Side-chain swaps in a nanobody against a SnoaL-like protein

The target is a SnoaL-like domain-containing protein from Actinomycetes: MSEIIEATELAARRLLIDYTRDMAQSDEDPALIVDRTMTDDVVWVTNGTALTRDQLIAHAAPARKNATDGEMLIDELLVDGSRFAARCRLVAEHRKLGRVSMDWILTGEVAEDGRVRRIHQLTRST

The starting nanobody, numbered sequentially like the target, is: EVQLVESGGGLVQPGGSLTLSCAASGSTFSPALFAWYRQAPGKKRELVAEIRLDGSTKYMDSVKGRFTISRDNAKNSVYLQMNSLRAEDTAVYYCAADTLGFGYGVTRHWGQGTLVTVSS

Here is the predicted structure of the unmutated complex.
């Protein structure tokens, strides 16, 4: 596996596992989490809607209030140069809804500095 | 955005039956929870029944054994089968759906309501 492919895989796993965990389960400033994970010019589209940096940051509050024991399970991760595709399941105990599960299907791109620059994502509750 | 459309309300005699339907549109994923609420004139809106994505249900005591909630995830729809209807079941019935947003946030969506009248 080339150094570029290994770096891309590492960045994708940091996004999928570490970012999602830290936004939901830490008391760290969400802006710091977003900024170390993603480039300033990040494009994140989920279900056809582009998310701004402020919207990404704002999602931490409800996540921290509502979810416990959250876990991202990566079922498939494919890497081609600086790009990746993933099929994942996000599972958690939700304060109001009980056990919840979401499928994530996404493609992404990693910048030269190791931060994520693009995400295009479809999600579905399962 | 998610839109909920109820149907199936109407006038029935006591002891009769009615099926309410609610379809969720404008979403690419199934709601994590569907619920039916009702509100009679001059009373607070109250939960009638709810059903989660895994099929688990909850009912208010006065409707247990008479009402059945079900869902069709392929159609993003929820149903309320109401049997052995009583005058006190007269109300506007509202469909509600909870969707999980990015980051575990929950958004509750409400329908416009459908009137059920049980005449005595």
């Amino acid at each position: 596996m080339s150094e570029i492919i290994e770096a891309t895989e590492l960045a994708a796993r940091r996004l999928l596992i570490d970012y999602t965990r830290d936004m939901a389960q830490s008391d760290e400033d969400p802006a710091l989490i977003v900024d170390r994970t993603m480039t300033d010019d990040v494009v994140w589209v989920t279900n056809g809607t582009a998310l701004t940096r402020d919207q990404l940051i704002a999602h931490a509050a409800p996540a921290r209030k509502n979810a416990t024991d959250g876990e991202m399970l990566i079922d498939e991760l494919l890497v081609d140069g600086s790009r990746f595709a993933a099929r994942c399941r996000l599972v958690a105990e939700h304060r109001k809804l009980g056990r919840v599960s979401m499928d994530w299907i996404l493609t992404g791109e990693v910048a030269e500095d190791g931060r994520v620059r693009r995400i295009h994502q479809l999600t579905r509750s399962t | 955005e998610v839109q909920l459309v109820e149907s199936g309300g109407g006038l029935v005699q006591p002891g009769g039956s009615l099926t309410l339907s609610c379809a969720a549109s404008g979403s690419t994923f199934s709601p994590a929870l569907f619920a039916w609420y009702r509100q009679a004139p001059g009373k607070k809106r109250e939960l009638v029944a709810e059903i989660r994505l895994d099929g688990s249900t909850k009912y208010m005591d006065s409707v247990k054994g008479r009402f059945t909630i079900s869902r069709d995830n392929a159609k993003n729809s929820v149903y309320l089968q109401m049997n052995s209807l009583r005058a006190e079941d007269t109300a506007v019935y509202y469909c509600a759906a909870d969707t999980l947003g990015f980051g575990y946030g929950v958004t509750r969506h409400w329908g416009q309501g459908t009137l059920v009248t049980v005449s005595s």

All structures and binding effects here are computed predictions, untested by experiment.

What happens if we change the binder's tyrosine 104 to leucine, in CDR3? The swap is a predicted gain and becomes the template, the design we build on. The starting nanobody cannot be placed reliably, but now its Leu104 rests against target Leu90 and makes a backbone hydrogen bond to target His94. A compact hydrophobic side chain plausibly suits this spot.

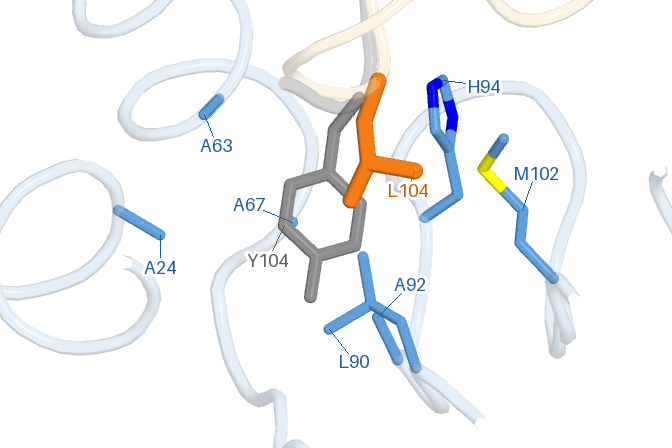
Tyrosine 104 (old, gray) to leucine (new, orange), with target Leu90 and His94 among the residues in blue. Each close-up shows one of several predicted models, with close polar atoms joined by dashes; the text follows the consensus of the predictions, so the two can differ.

How about phenylalanine 29 to tyrosine in CDR1, with arginine 52 to tyrosine in CDR2? This is a poorer predicted binder. In the template, Phe29 lies against target Arg124, while Arg52 meets target Leu97 and hydrogen-bonds to the target's Lys96 backbone. The variant's placement is uncertain, and neither swap can be blamed alone.

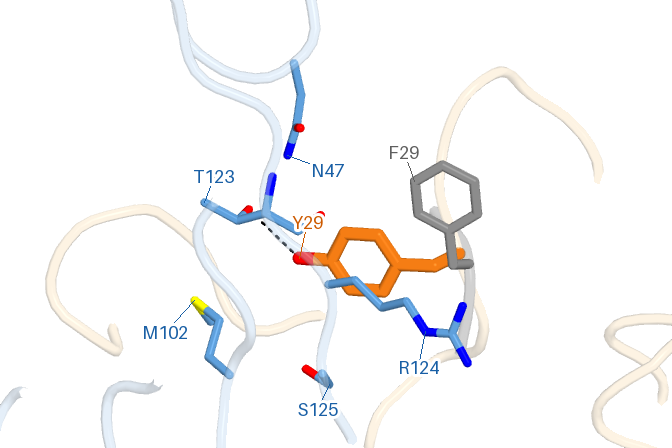
Phenylalanine 29 to tyrosine, near target Arg124 and Ser125.

What do you expect from leucine 100 to aspartate and phenylalanine 102 to tryptophan, both in CDR3? The predicted loss is large, with no dependable complex. Binder Leu100 had nestled among target Leu97, Val100 and Met102, where burying a charge would probably be costly. Tryptophan may also crowd the place binder Phe102 held beside target Trp44, Leu51 and His59.

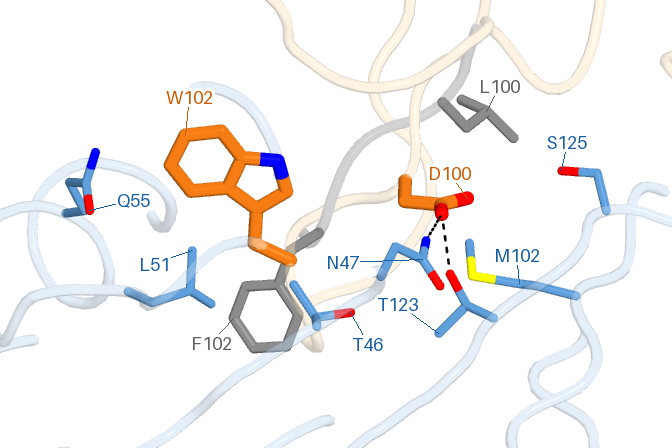
Leucine 100 to aspartate and phenylalanine 102 to tryptophan, with target Leu51 and Met102.

What if CDR3 takes leucine 100 to arginine, glycine 101 to tryptophan, glycine 103 to valine and leucine 104 to glutamate? We get a much poorer predicted binder that finds no settled position. Two hydrophobic contact residues become charged, and both glycines gain bulk. That might disturb the backbone hydrogen bond between binder Gly103 and target Ala63.

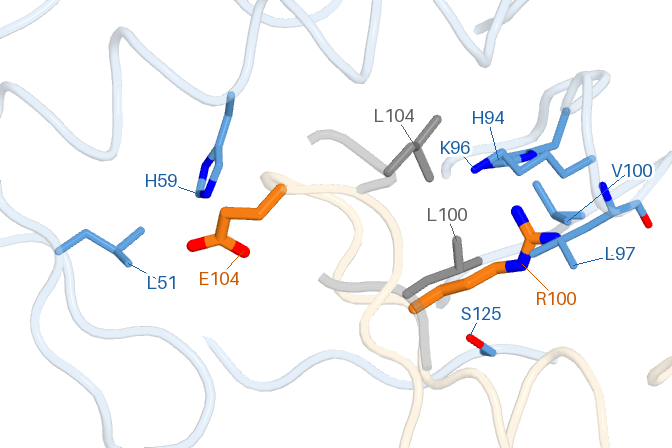
Leucine 100 to arginine and leucine 104 to glutamate, laid onto the earlier pose, with target His94 and Leu97.

In the same loop, how do phenylalanine 102 to threonine and glycine 105 to phenylalanine fare? They bring a large predicted loss and an unreliable placement. Threonine gives up the ring that met target Trp44 and Trp104, while phenylalanine adds bulk where glycine only grazed target Pro62. This round cannot separate the two.

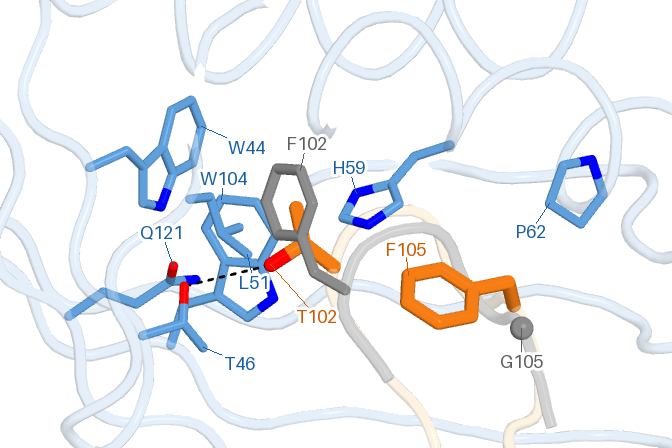
Phenylalanine 102 to threonine and glycine 105 to phenylalanine, with target Trp44, His59 and Pro62.

What follows from phenylalanine 29 to asparagine, serine 30 to isoleucine, leucine 53 to tyrosine and leucine 104 back to tyrosine? The result is a predicted loss. Binder Tyr104 reaches more of the target, including Ala24 and Ala92, and binder Ile30 meets target Arg124. But the binder's Asn29 only skims the surface, and its Tyr53 loses target Ser125. Extra contact in one place guarantees nothing overall.

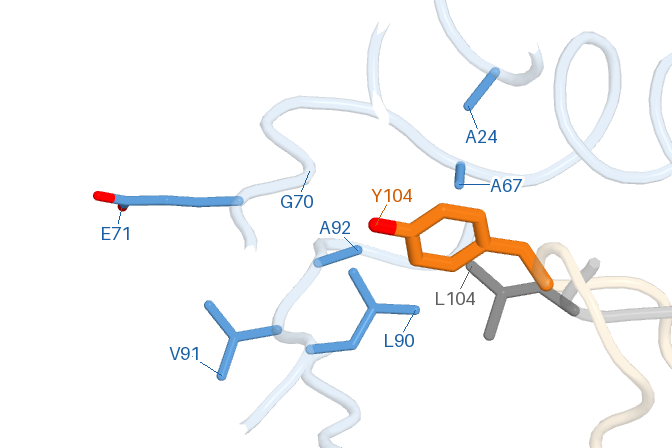
Leucine 104 to tyrosine, among target Ala24, Leu90 and Ala92.

And leucine 53 to arginine alone, in CDR2? It makes a poorer predicted binder, with no clear docking position. The leucine had leaned on Ser125 and Thr126 at the target's C-terminus, and in this template arginine apparently cannot replace that contact.

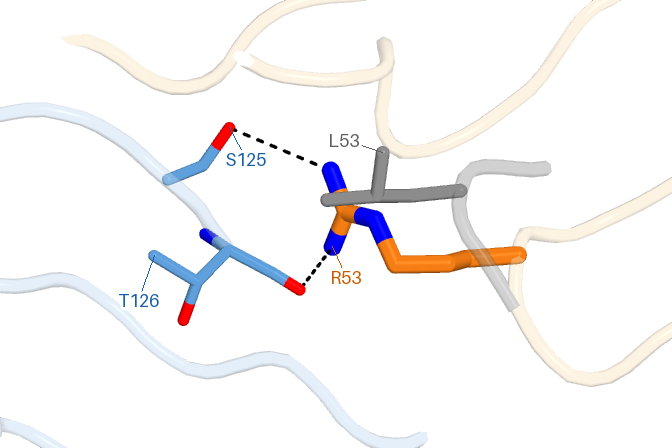
Leucine 53 to arginine, beside target Ser125 and Thr126.

Where do alanine 32 to glycine, leucine 33 to phenylalanine, leucine 104 to valine and glycine 105 to glutamine take us? They lead to a large predicted loss, without a trustworthy complex. In the template, Leu33 in CDR1 contacts target Leu97, and Leu104 contacts target Leu90. Reshaping both may spoil the fit, though the other swaps could contribute.

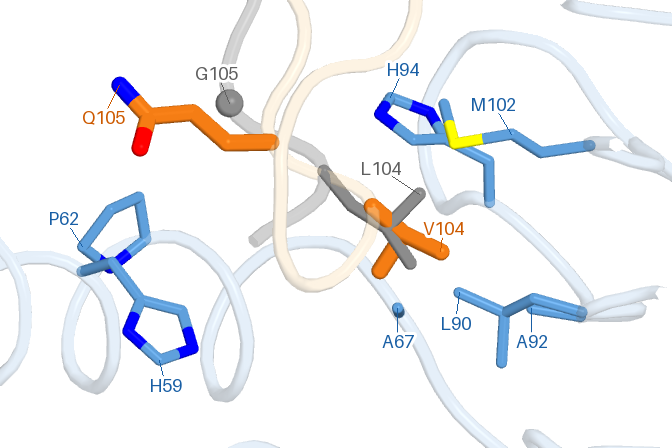
Leucine 104 to valine and glycine 105 to glutamine, with target Pro62 and Leu90.

Within CDR1, what about serine 30 to aspartate and leucine 33 to proline? This is a far poorer predicted binder, and its position is unresolved. Binder Ser30 only brushed target Ser125. Proline removes the leucine that met target Leu97 and restricts the backbone, so it may distort the loop.

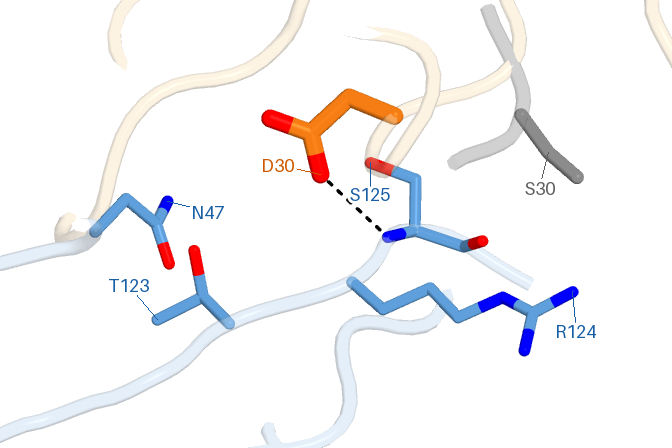
Serine 30 to aspartate, near target Arg124 and Ser125.

What does alanine 32 to tyrosine do by itself? It gives a large predicted loss. The alanine made only glancing contact with target Leu97. Perhaps this template cannot accommodate a ring there, but with no reliable complex, the contacts cannot tell us.

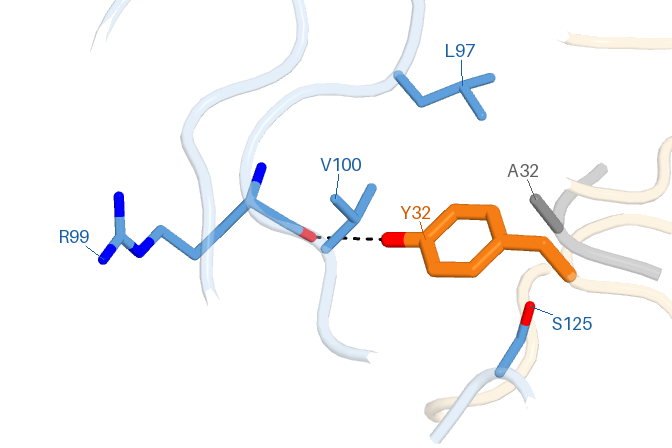
Alanine 32 to tyrosine, with target Leu97, Val100 and Ser125.

What if we combine alanine 32 to tyrosine, leucine 53 to arginine, aspartate 98 to tyrosine and glycine 105 to aspartate? Together they make a better predicted binder, our new template. Binder Tyr32 lies against target Leu97, Val100 and Ser125 and hydrogen-bonds to the target backbone at Ser101 and Thr126. Binder Arg53 also bonds to that Thr126 backbone.

In CDR3, Tyr98 covers target Lys96 and Leu97, and Asp105 meets target Pro62. The binder's unchanged Glu50 gains a salt bridge to target Lys96. Two swaps that were predicted losses alone are thus carried forward, suggesting that their effects depend on their neighbors.

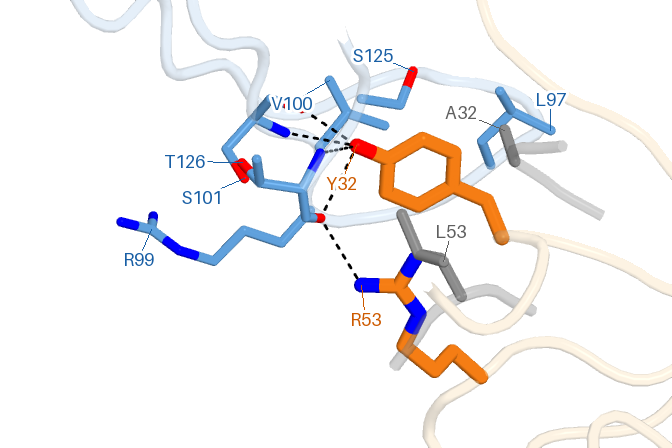
Alanine 32 to tyrosine and leucine 53 to arginine, with target Val100, Ser101 and Thr126.

How does this template respond to leucine 100 to serine and leucine 104 to alanine? The predicted loss is large, and the docking becomes uncertain. Binder Leu100 had contacted target Leu97, Val100 and Met102, while binder Leu104 had come to rest on target Ala63. The shorter side chains probably leave these hydrophobic surfaces uncovered.

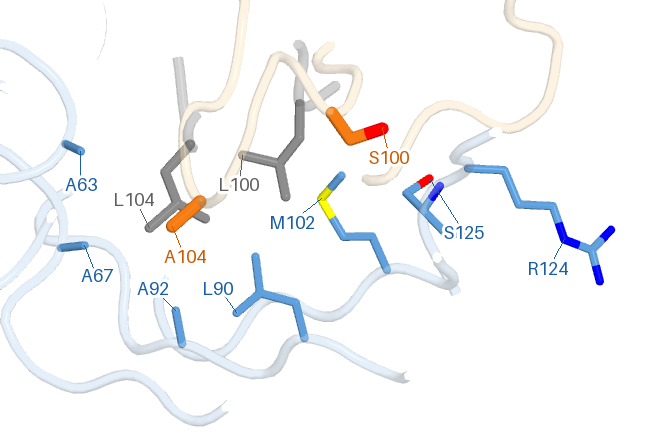
Leucine 100 to serine and leucine 104 to alanine, with target Ala63, Leu90 and Met102.

What would you guess for serine 30 to isoleucine and valine 106 to threonine? This round is a predicted gain, and both swaps join the template. Binder position 30 has no lasting target contact before or after, and Thr106 in CDR3 meets target Leu97 as valine did. Binder Phe29 picks up target Thr126, but the contacts hardly explain the gain.

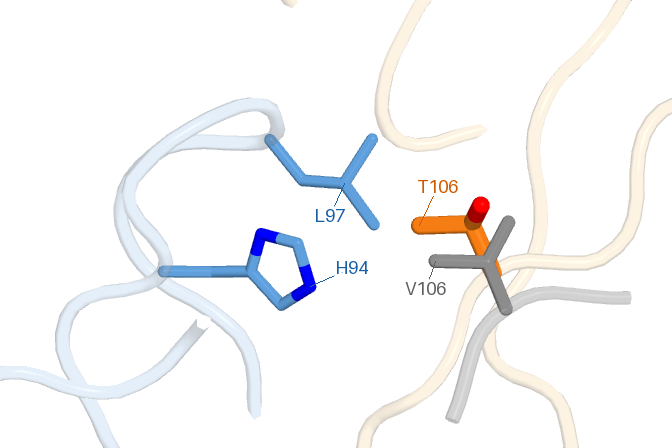
Valine 106 to threonine, beside target His94 and Leu97.

What comes of arginine 52 to asparagine? We have a poorer predicted binder. The long arginine hydrogen-bonded to the target backbone at Arg95 and Lys96 and lay along target Leu97 and Gly98. Asparagine seems too short to do more than graze that stretch, and binder Phe29 and Leu33 lose contacts too.

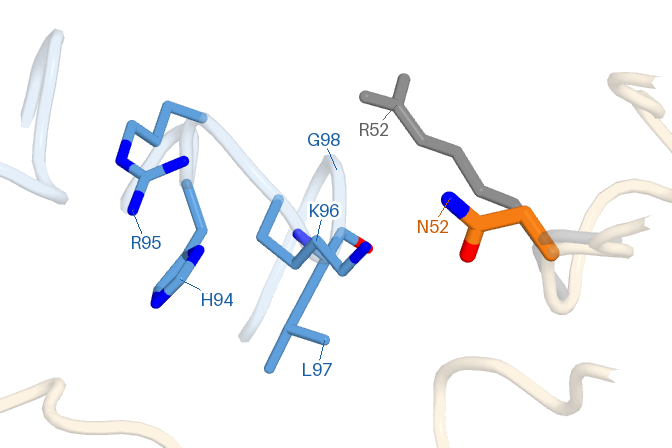
Arginine 52 to asparagine, along target His94 to Gly98.

How about phenylalanine 34 to methionine in CDR1, with phenylalanine 102 to proline? The pair yields a predicted gain and enters the template. Binder position 34 makes no persistent target contact either way. Binder Phe102 had pressed against target Thr46, Leu51 and His59, whereas proline only brushes target His59 and Pro62. Contacts do not explain this result, though proline might stiffen CDR3 usefully, or methionine adjust the nanobody's interior.

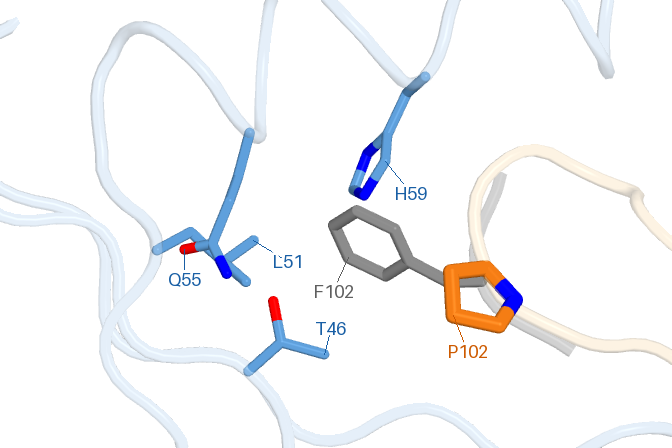
Phenylalanine 102 to proline, with target Thr46, Leu51 and His59.

What happens with tyrosine 32 to methionine and arginine 52 to methionine? A large predicted loss follows, with no credible placement. Both original side chains hydrogen-bonded to the target backbone, tyrosine at Ser101 and arginine at Arg95 and Lys96. Methionine's side chain cannot donate such bonds, a likely reason.

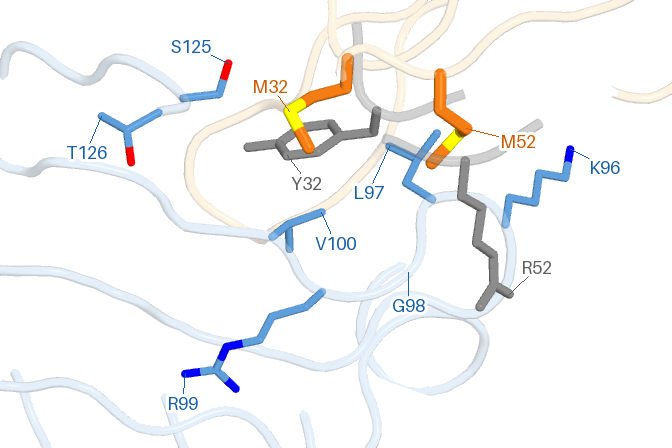
Tyrosine 32 and arginine 52 to methionine, with target Lys96, Leu97 and Val100.

Where do we land with arginine 52 to histidine, tyrosine 98 to phenylalanine, glycine 103 to histidine and aspartate 105 to asparagine? The variant is a poorer predicted binder. Its His52 bonds to the target backbone at Leu97 instead of Arg95 and Lys96, and its His103 meets target His59 and Pro62 but lacks the bond to target Ala63. New contacts elsewhere in CDR3 apparently do not compensate.

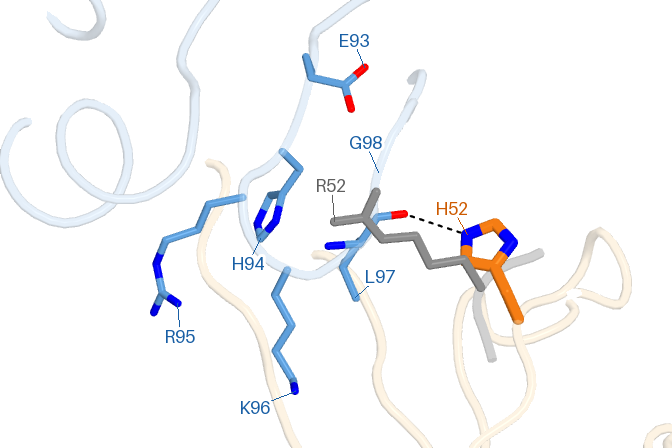
Arginine 52 to histidine, along target Glu93 to Gly98.

And arginine 52 to glutamine, tyrosine 98 to tryptophan, glycine 103 to asparagine and aspartate 105 to glutamine? These give a predicted loss. Binder Trp98 and Gln105 preserve their positions' contacts, but binder Gln52 keeps only the bond to target Lys96. The bond to target Ala63 again disappears, as does binder Leu33's contact with target Leu97, and any of these may matter.

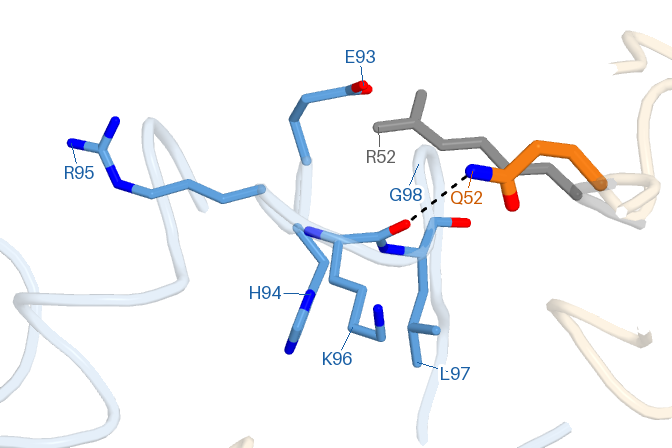
Arginine 52 to glutamine, with target Arg95, Lys96 and Leu97.

The best design is therefore the template carrying Ile30, Tyr32, Met34, Arg53, Tyr98, Pro102, Leu104, Asp105 and Thr106. It is a far better predicted binder than the start, though its interface is modeled with only moderate confidence: EVQLVESGGGLVQPGGSLTLSCAASGSTFIPYLMAWYRQAPGKKRELVAEIRRDGSTKYMDSVKGRFTISRDNAKNSVYLQMNSLRAEDTAVYYCAAYTLGPGLDTTRHWGQGTLVTVSS

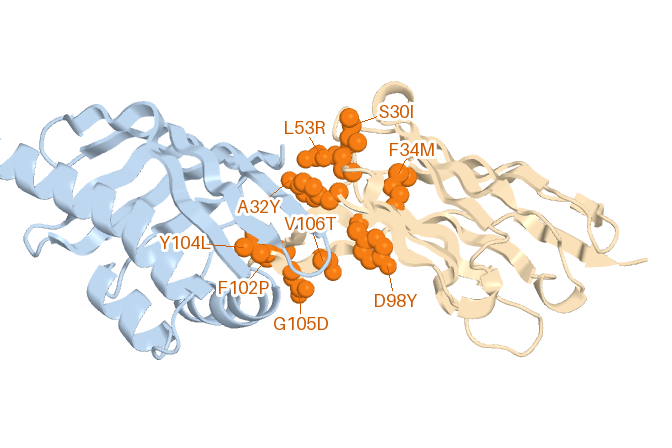
The whole final complex, target pale blue and binder pale orange, with changed side chains as orange spheres.

So what does this target want? The predictions favor surrounding its Lys96 and Leu97 with the binder's Leu33, Tyr98 and Thr106, while an acidic binder Glu50 pairs with the lysine. They favor leucine at binder position 100, against target Leu97, Val100 and Met102, and at 104, against target Ala63. They also favor hydrogen bonds to the target backbone, from the binder's long Arg52, its small Gly103 and, in suitable company, its Tyr32 and Arg53. Binder Phe29 and Asp105 add contacts at the target's C-terminus and Pro62.

The predictions disfavor designs that charge or shrink leucines 100 and 104, replace Arg52 or Leu33, or enlarge Gly103, although among these only Arg52 is changed in isolation. A ring at binder position 102 appears dispensable, and a swap that is a predicted loss alone can still belong in a favorable combination.